# Side chains at a minibinder interface with nucleoside diphosphate kinase B

The target is human nucleoside diphosphate kinase B.

Target sequence: MANLERTFIAIKPDGVQRGLVGEIIKRFEQKGFRLVAMKFLRASEEHLKQHYIDLKDRPFFPGLVKYMNSGPVVAMVWEGLNVVKTGRVMLGETNPADSKPGTIRGDFCIQVGRNIIHGSDSVKSAEKEISLWFKPEELVDYKSCAHDWVYE

Starting binder sequence: LPEYLSKKALNALMKRADDLYEKFMKLPHTEKDIYRVSSLSAEIVQKALMIRDEPEEYSLQDLEELYNEAMSAMSQVEAIIARLEAELAAANQ

All structures here are computed, so every effect on binding is a prediction rather than a measurement.

## Around the target's Pro59 and Phe60

The first candidate puts tyrosine in place of both Asp18 and Glu54, which form salt bridges with the target's Arg58 and Lys124, respectively. According to the prediction, it binds far worse than the start, which remains the working design. Tyr18 hydrogen-bonds to target Arg58, while Tyr54 only grazes target Lys124. Neutral rings probably compensate poorly for the lost charge pairs.

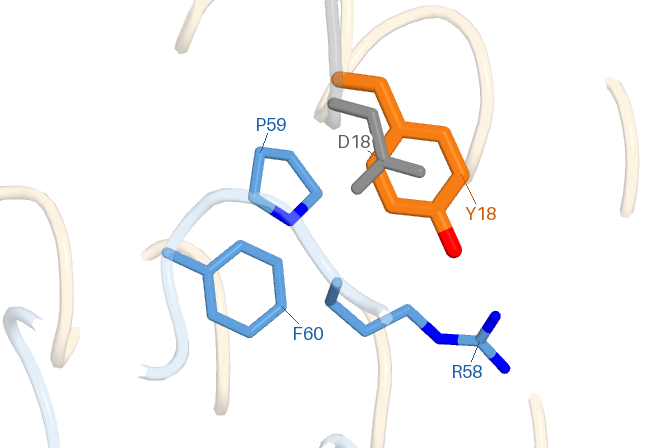
Tyrosine in place of Asp18 beside target Arg58, Pro59 and Phe60, with the old side chain gray, the new one orange and target residues blue. These views use one predicted model apiece and draw its polar contacts as dashes; some don't hold up in repeat predictions, and the text doesn't count them.

Next come valine in place of Tyr21, which rests on target Pro59 and Phe60, and tyrosine in place of Met50, which meets target Asp121. Predicted binding is about as tight as before, and the working design stays. Both replacements keep those contacts, and Tyr50 adds target Ser125, suggesting some freedom in size.

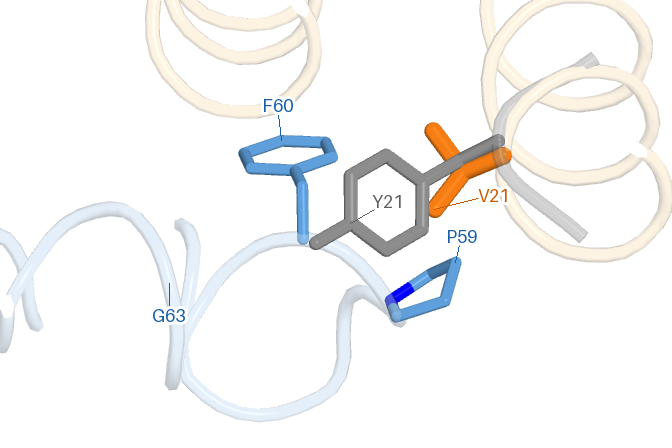
Valine in place of Tyr21, near target Pro59 and Phe60.

## Along the binder's second helix

Glutamate goes in place of Lys32, which skims target Arg114, and methionine in place of Tyr35, which lies against target Lys66, Tyr67 and Ser70. The modelled interaction is essentially unaffected, and neither is kept. Glu32 pairs with target Arg114 while Met35 gives up target Ser70, so a gain may offset a loss.

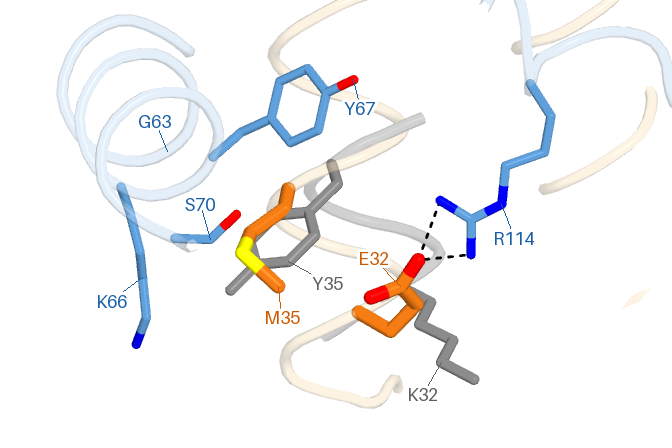
Methionine in place of Tyr35 and glutamate in place of Lys32, with target Lys66, Tyr67 and Arg114.

Another candidate has phenylalanine in place of Gln46, which touches target Leu55, and valine in place of Gln76, which touches target Asn95 and Val112. Following these substitutions, computed binding is about unchanged, and neither is retained. Phe46 makes only glancing contact, while Val76 preserves its neighbours. The added hydrophobic surface apparently finds little new to cover.

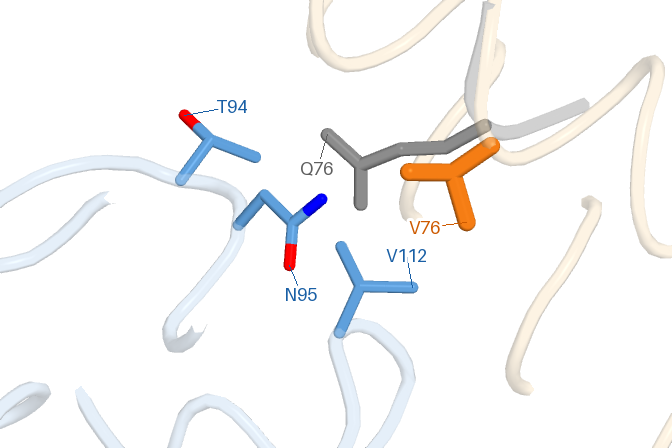
Valine in place of Gln76, near target Asn95 and Val112.

Now take glutamine in place of Lys32, at the fringe of target Arg114, and tyrosine in place of Ser38, which sits against target Gly63 and Leu64. The pair is expected to lower affinity and is dropped. Gln32 hydrogen-bonds to target Gln111 and Tyr38 reaches target Tyr67, but the binder's Glu31 and Tyr35 lose target Lys66. The bulky ring may displace its neighbours.

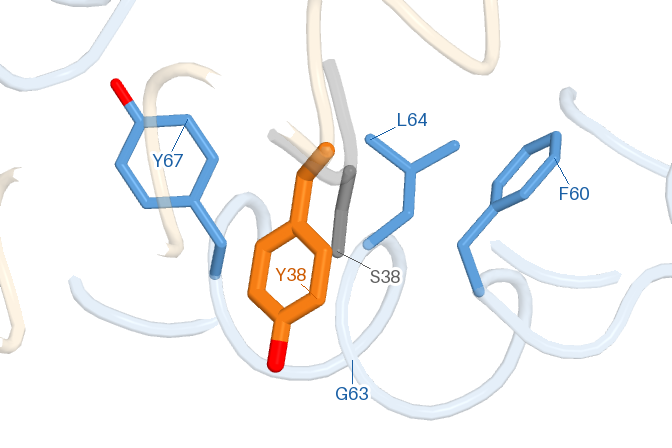
Tyrosine in place of Ser38, beside target Gly63, Leu64 and Tyr67.

Leucine goes in place of Ala42, nestled against target Phe60 and Leu64, and aspartate in place of Val45, which contacts target Leu55, Arg58 and Phe60. The prediction has this candidate binding far worse, so the working design stands. Leu42 keeps the same partners, and Asp45 forms a salt bridge with target Arg58. Crowding, the cost of burying a charge, or both could be responsible.

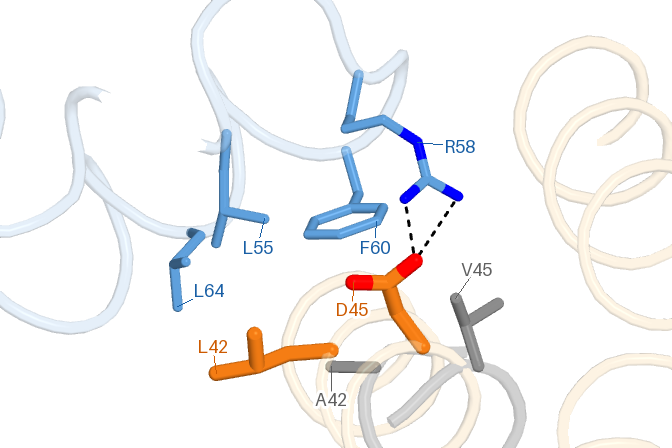
Aspartate in place of Val45 and leucine in place of Ala42, among target Leu55, Arg58, Phe60 and Leu64.

## Near the target's Lys85, Thr94 and Lys124

Consider aspartate in place of Ile34, which brushes target Gly63, and tryptophan in place of Asp62, which pairs with target Lys85. This candidate is predicted to bind more tightly and becomes the working design. Asp34 remains peripheral, while Trp62 lies across target Val84, Lys85 and Arg88 and hydrogen-bonds to the backbone of target Asp121. The ring's contacts are more conspicuous, but either substitution could supply the gain.

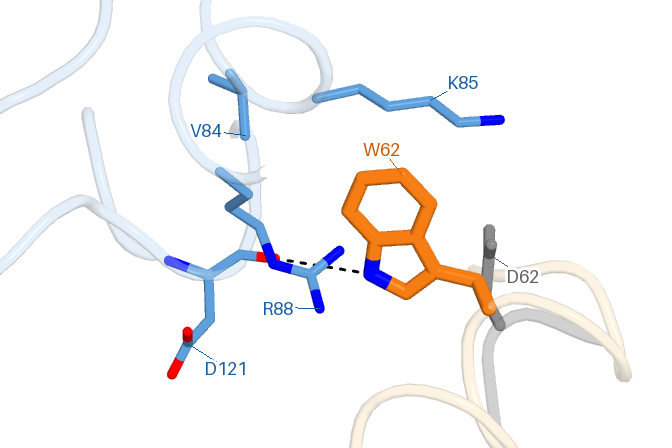
Tryptophan in place of Asp62, with target Val84, Lys85, Arg88 and Asp121.

Serine goes in place of Leu40, which covers target Gly113, and arginine in place of Glu43, which hydrogen-bonds to target Thr94. The modelled interaction suffers greatly, and both are discarded. Ser40 has no lasting contact, and Arg43 brings positive charge close to target Lys12. Lost packing and repulsion are both plausible causes.

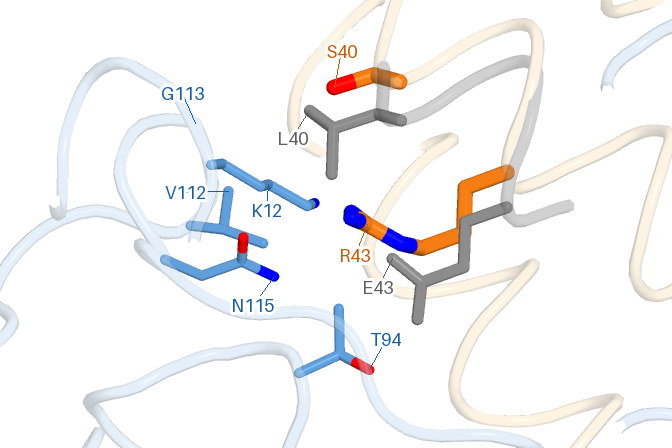
Arginine in place of Glu43 and serine in place of Leu40, near target Lys12, Thr94 and Gly113.

The next candidate has aspartate in place of both Glu54 and Glu65, salt-bridge partners of target Lys124 and Arg88, respectively. After this shortening, the complex shows impaired predicted binding, so the glutamates stay. Asp54 keeps its bridge, whereas Asp65 scarcely reaches the target. Length seems to matter, though this pair cannot show at which position.

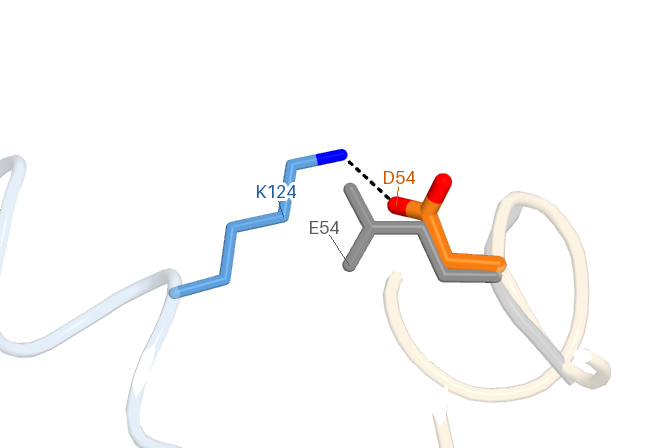
Aspartate in place of Glu54, beside target Lys124.

## The middle of the second helix and its neighbours

Tyrosine goes in place of Ser41, which abuts target Phe60, and lysine in place of Ser72, loosely touching target Thr94, Asn95 and Asp98. Together they are expected to lower affinity sharply, and are not kept. The binder's placement becomes too uncertain to read contacts from, so a clash with target Phe60 is only a guess.

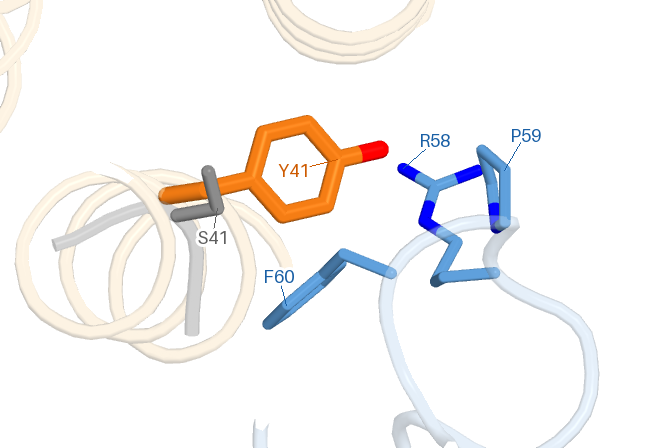
Tyrosine in place of Ser41, with target Arg58, Pro59 and Phe60.

Here alanine in place of Arg36 accompanies aspartate in place of Glu65, the partner of target Arg88. The binder's Arg36 hydrogen-bonds to the backbone of target Val112 and leans on target Gly113 and Arg114. By the prediction, this candidate binds much like the working design, which stays. Ala36 retains only target Gly113, and Asp65 again loses its bridge. That bridge looks dispensable, which casts suspicion on Asp54 in the earlier pair.

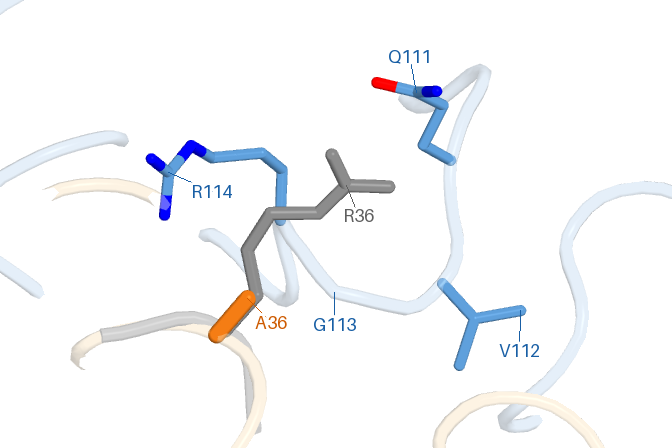
Alanine in place of Arg36, near target Val112, Gly113 and Arg114.

Aspartate goes in place of Glu43, hydrogen-bonded to target Thr94, and methionine in place of Leu49, which grazes target Asp54 and Leu55. Modelled binding is about as tight, and neither is adopted. Asp43 sits near the like-charged target Asp121, while Met49 meets target Asp54. The binder's Gln76 now hydrogen-bonds to target Thr94, perhaps compensating.

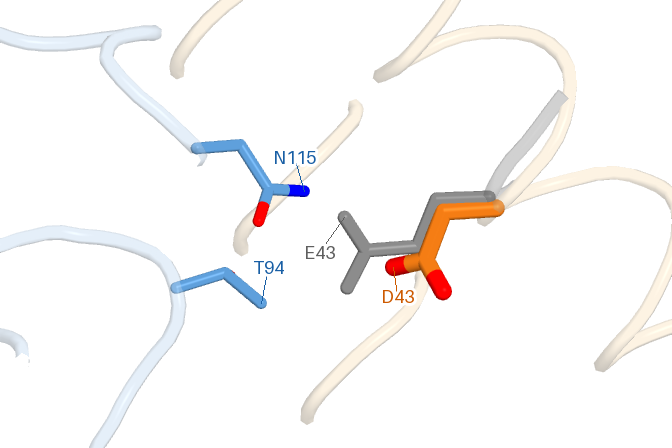
Aspartate in place of Glu43, with target Thr94 and Asn115.

Next are aspartate in place of Ser39, which hydrogen-bonds to target Lys12 and touches target Tyr67, and aspartate in place of Glu57, in faint contact with target Lys124. The predicted interaction benefits, and both enter the working design. Asp39 forms a salt bridge with target Lys12, as does Asp57 with target Lys124. Better charge pairing at either or both sites is the likely reason.

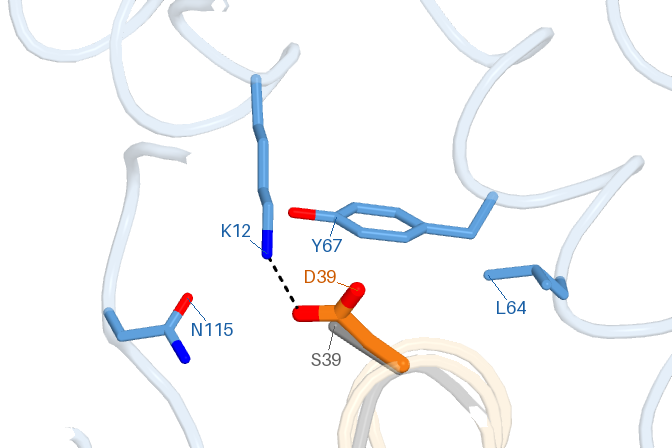
Aspartate in place of Ser39, beside target Lys12 and Tyr67.

## The target's loops at Arg114 and Ser122

Alanine goes in place of Ser38, against target Gly63 and Leu64, and phenylalanine in place of Tyr58, which hydrogen-bonds to target Ser122. With both hydroxyls removed, computed binding is about unchanged, and the working design stays. The hydrogen bond disappears but packing persists at both sites, suggesting that the hydroxyls contribute little.

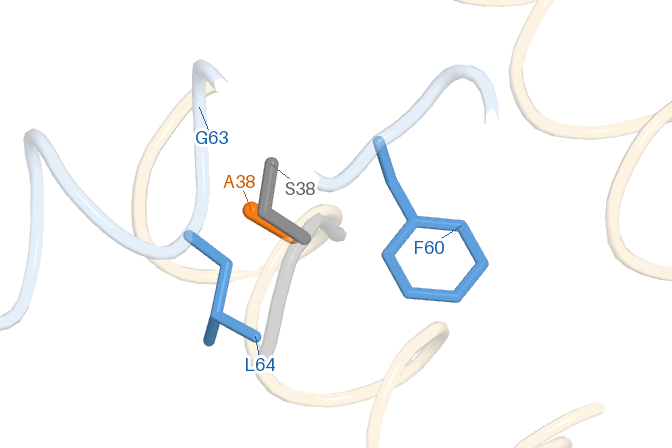
Alanine in place of Ser38, near target Gly63 and Leu64.

Glutamine in place of Lys32, near the like-charged target Arg114, now joins valine in place of Met50, which contacts target Asp121. The pair is expected to raise affinity slightly and is carried forward. Gln32 hydrogen-bonds to target Arg114, while Val50 only skims target Ser122 and Ser125. Relieved repulsion may contribute, although neither earlier candidate that replaced this lysine improved on the working design.

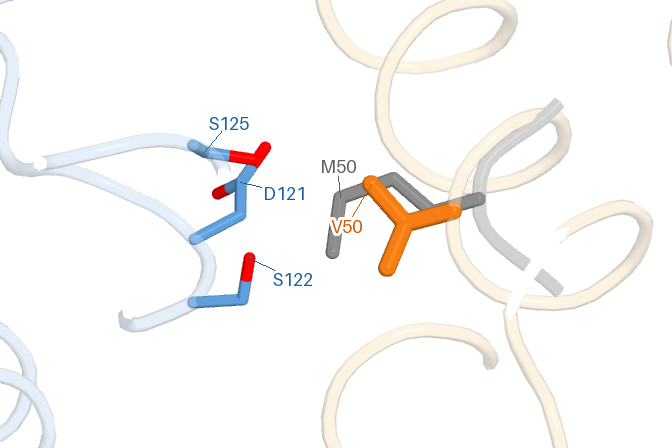
Valine in place of Met50, with target Asp121, Ser122 and Ser125.

Alanine goes in place of Arg36, which spans target Val112 to Arg114, and aspartate in place of Trp62, which contacts target Val84, Lys85 and Asp121. According to the prediction, binding is about the same, and neither is kept. Ala36 touches target Gly113, and Asp62 recovers its bridge to target Lys85. Since Ala36 also appeared in another neutral pair, tryptophan may offer little over aspartate. The earlier gain could then involve Asp34, whose contacts do not explain it.

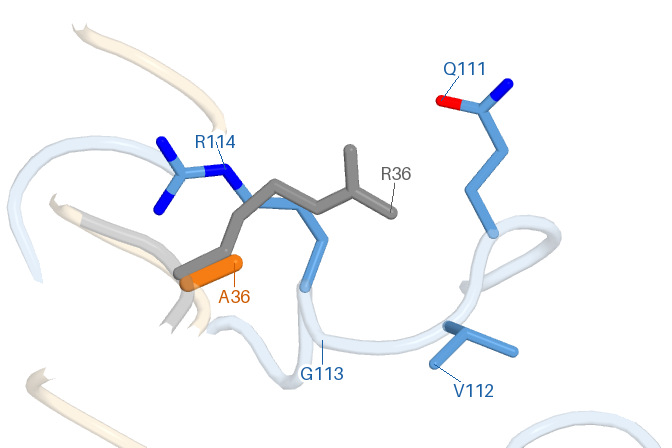
Alanine in place of Arg36, alongside target Gln111 to Arg114.

## The whole interface

The best design of the series carries Gln32, Asp34, Asp39, Val50, Asp57 and Trp62. It has a confidently modelled interface and is predicted to bind far better than the start.

Final binder sequence: LPEYLSKKALNALMKRADDLYEKFMKLPHTEQDDYRVSDLSAEIVQKALVIRDEPEDYSLQWLEELYNEAMSAMSQVEAIIARLEAELAAANQ

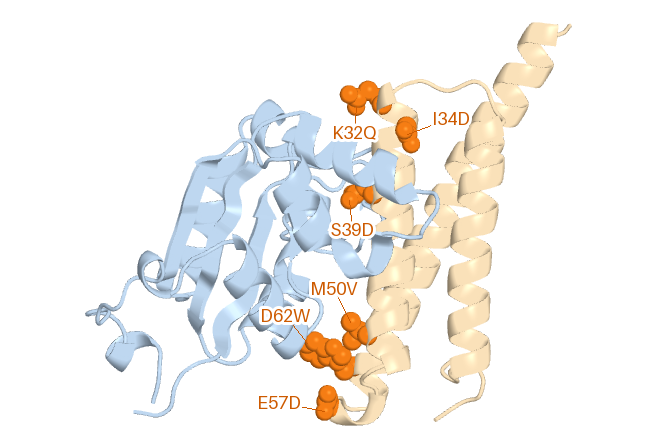
The final complex, with the target pale blue, the binder pale orange and side chains that differ from the start as orange spheres.

The predictions favor a second helix that fits closely against the target's Leu55, Phe60 and Leu64, with small side chains at binder positions 38, 41 and 42 and a hydrophobic one at 45. Leucine at binder position 40 covers target Gly113. They also favor acids facing the target's basic residues: Asp18 toward target Arg58, Asp39 and Glu43 toward target Lys12, and Glu54 and Asp57 toward target Lys124. Binder positions 21, 36, 50 and 62 appear more permissive.

Because substitutions come in pairs, each single-position preference is an inference. Within that limit, the predictions argue against bulk along the close-fitting helix face, charge within the hydrophobic patch, a positive side chain beside target Lys12, and trading the binder's acids at 18 and 54 for aromatic rings.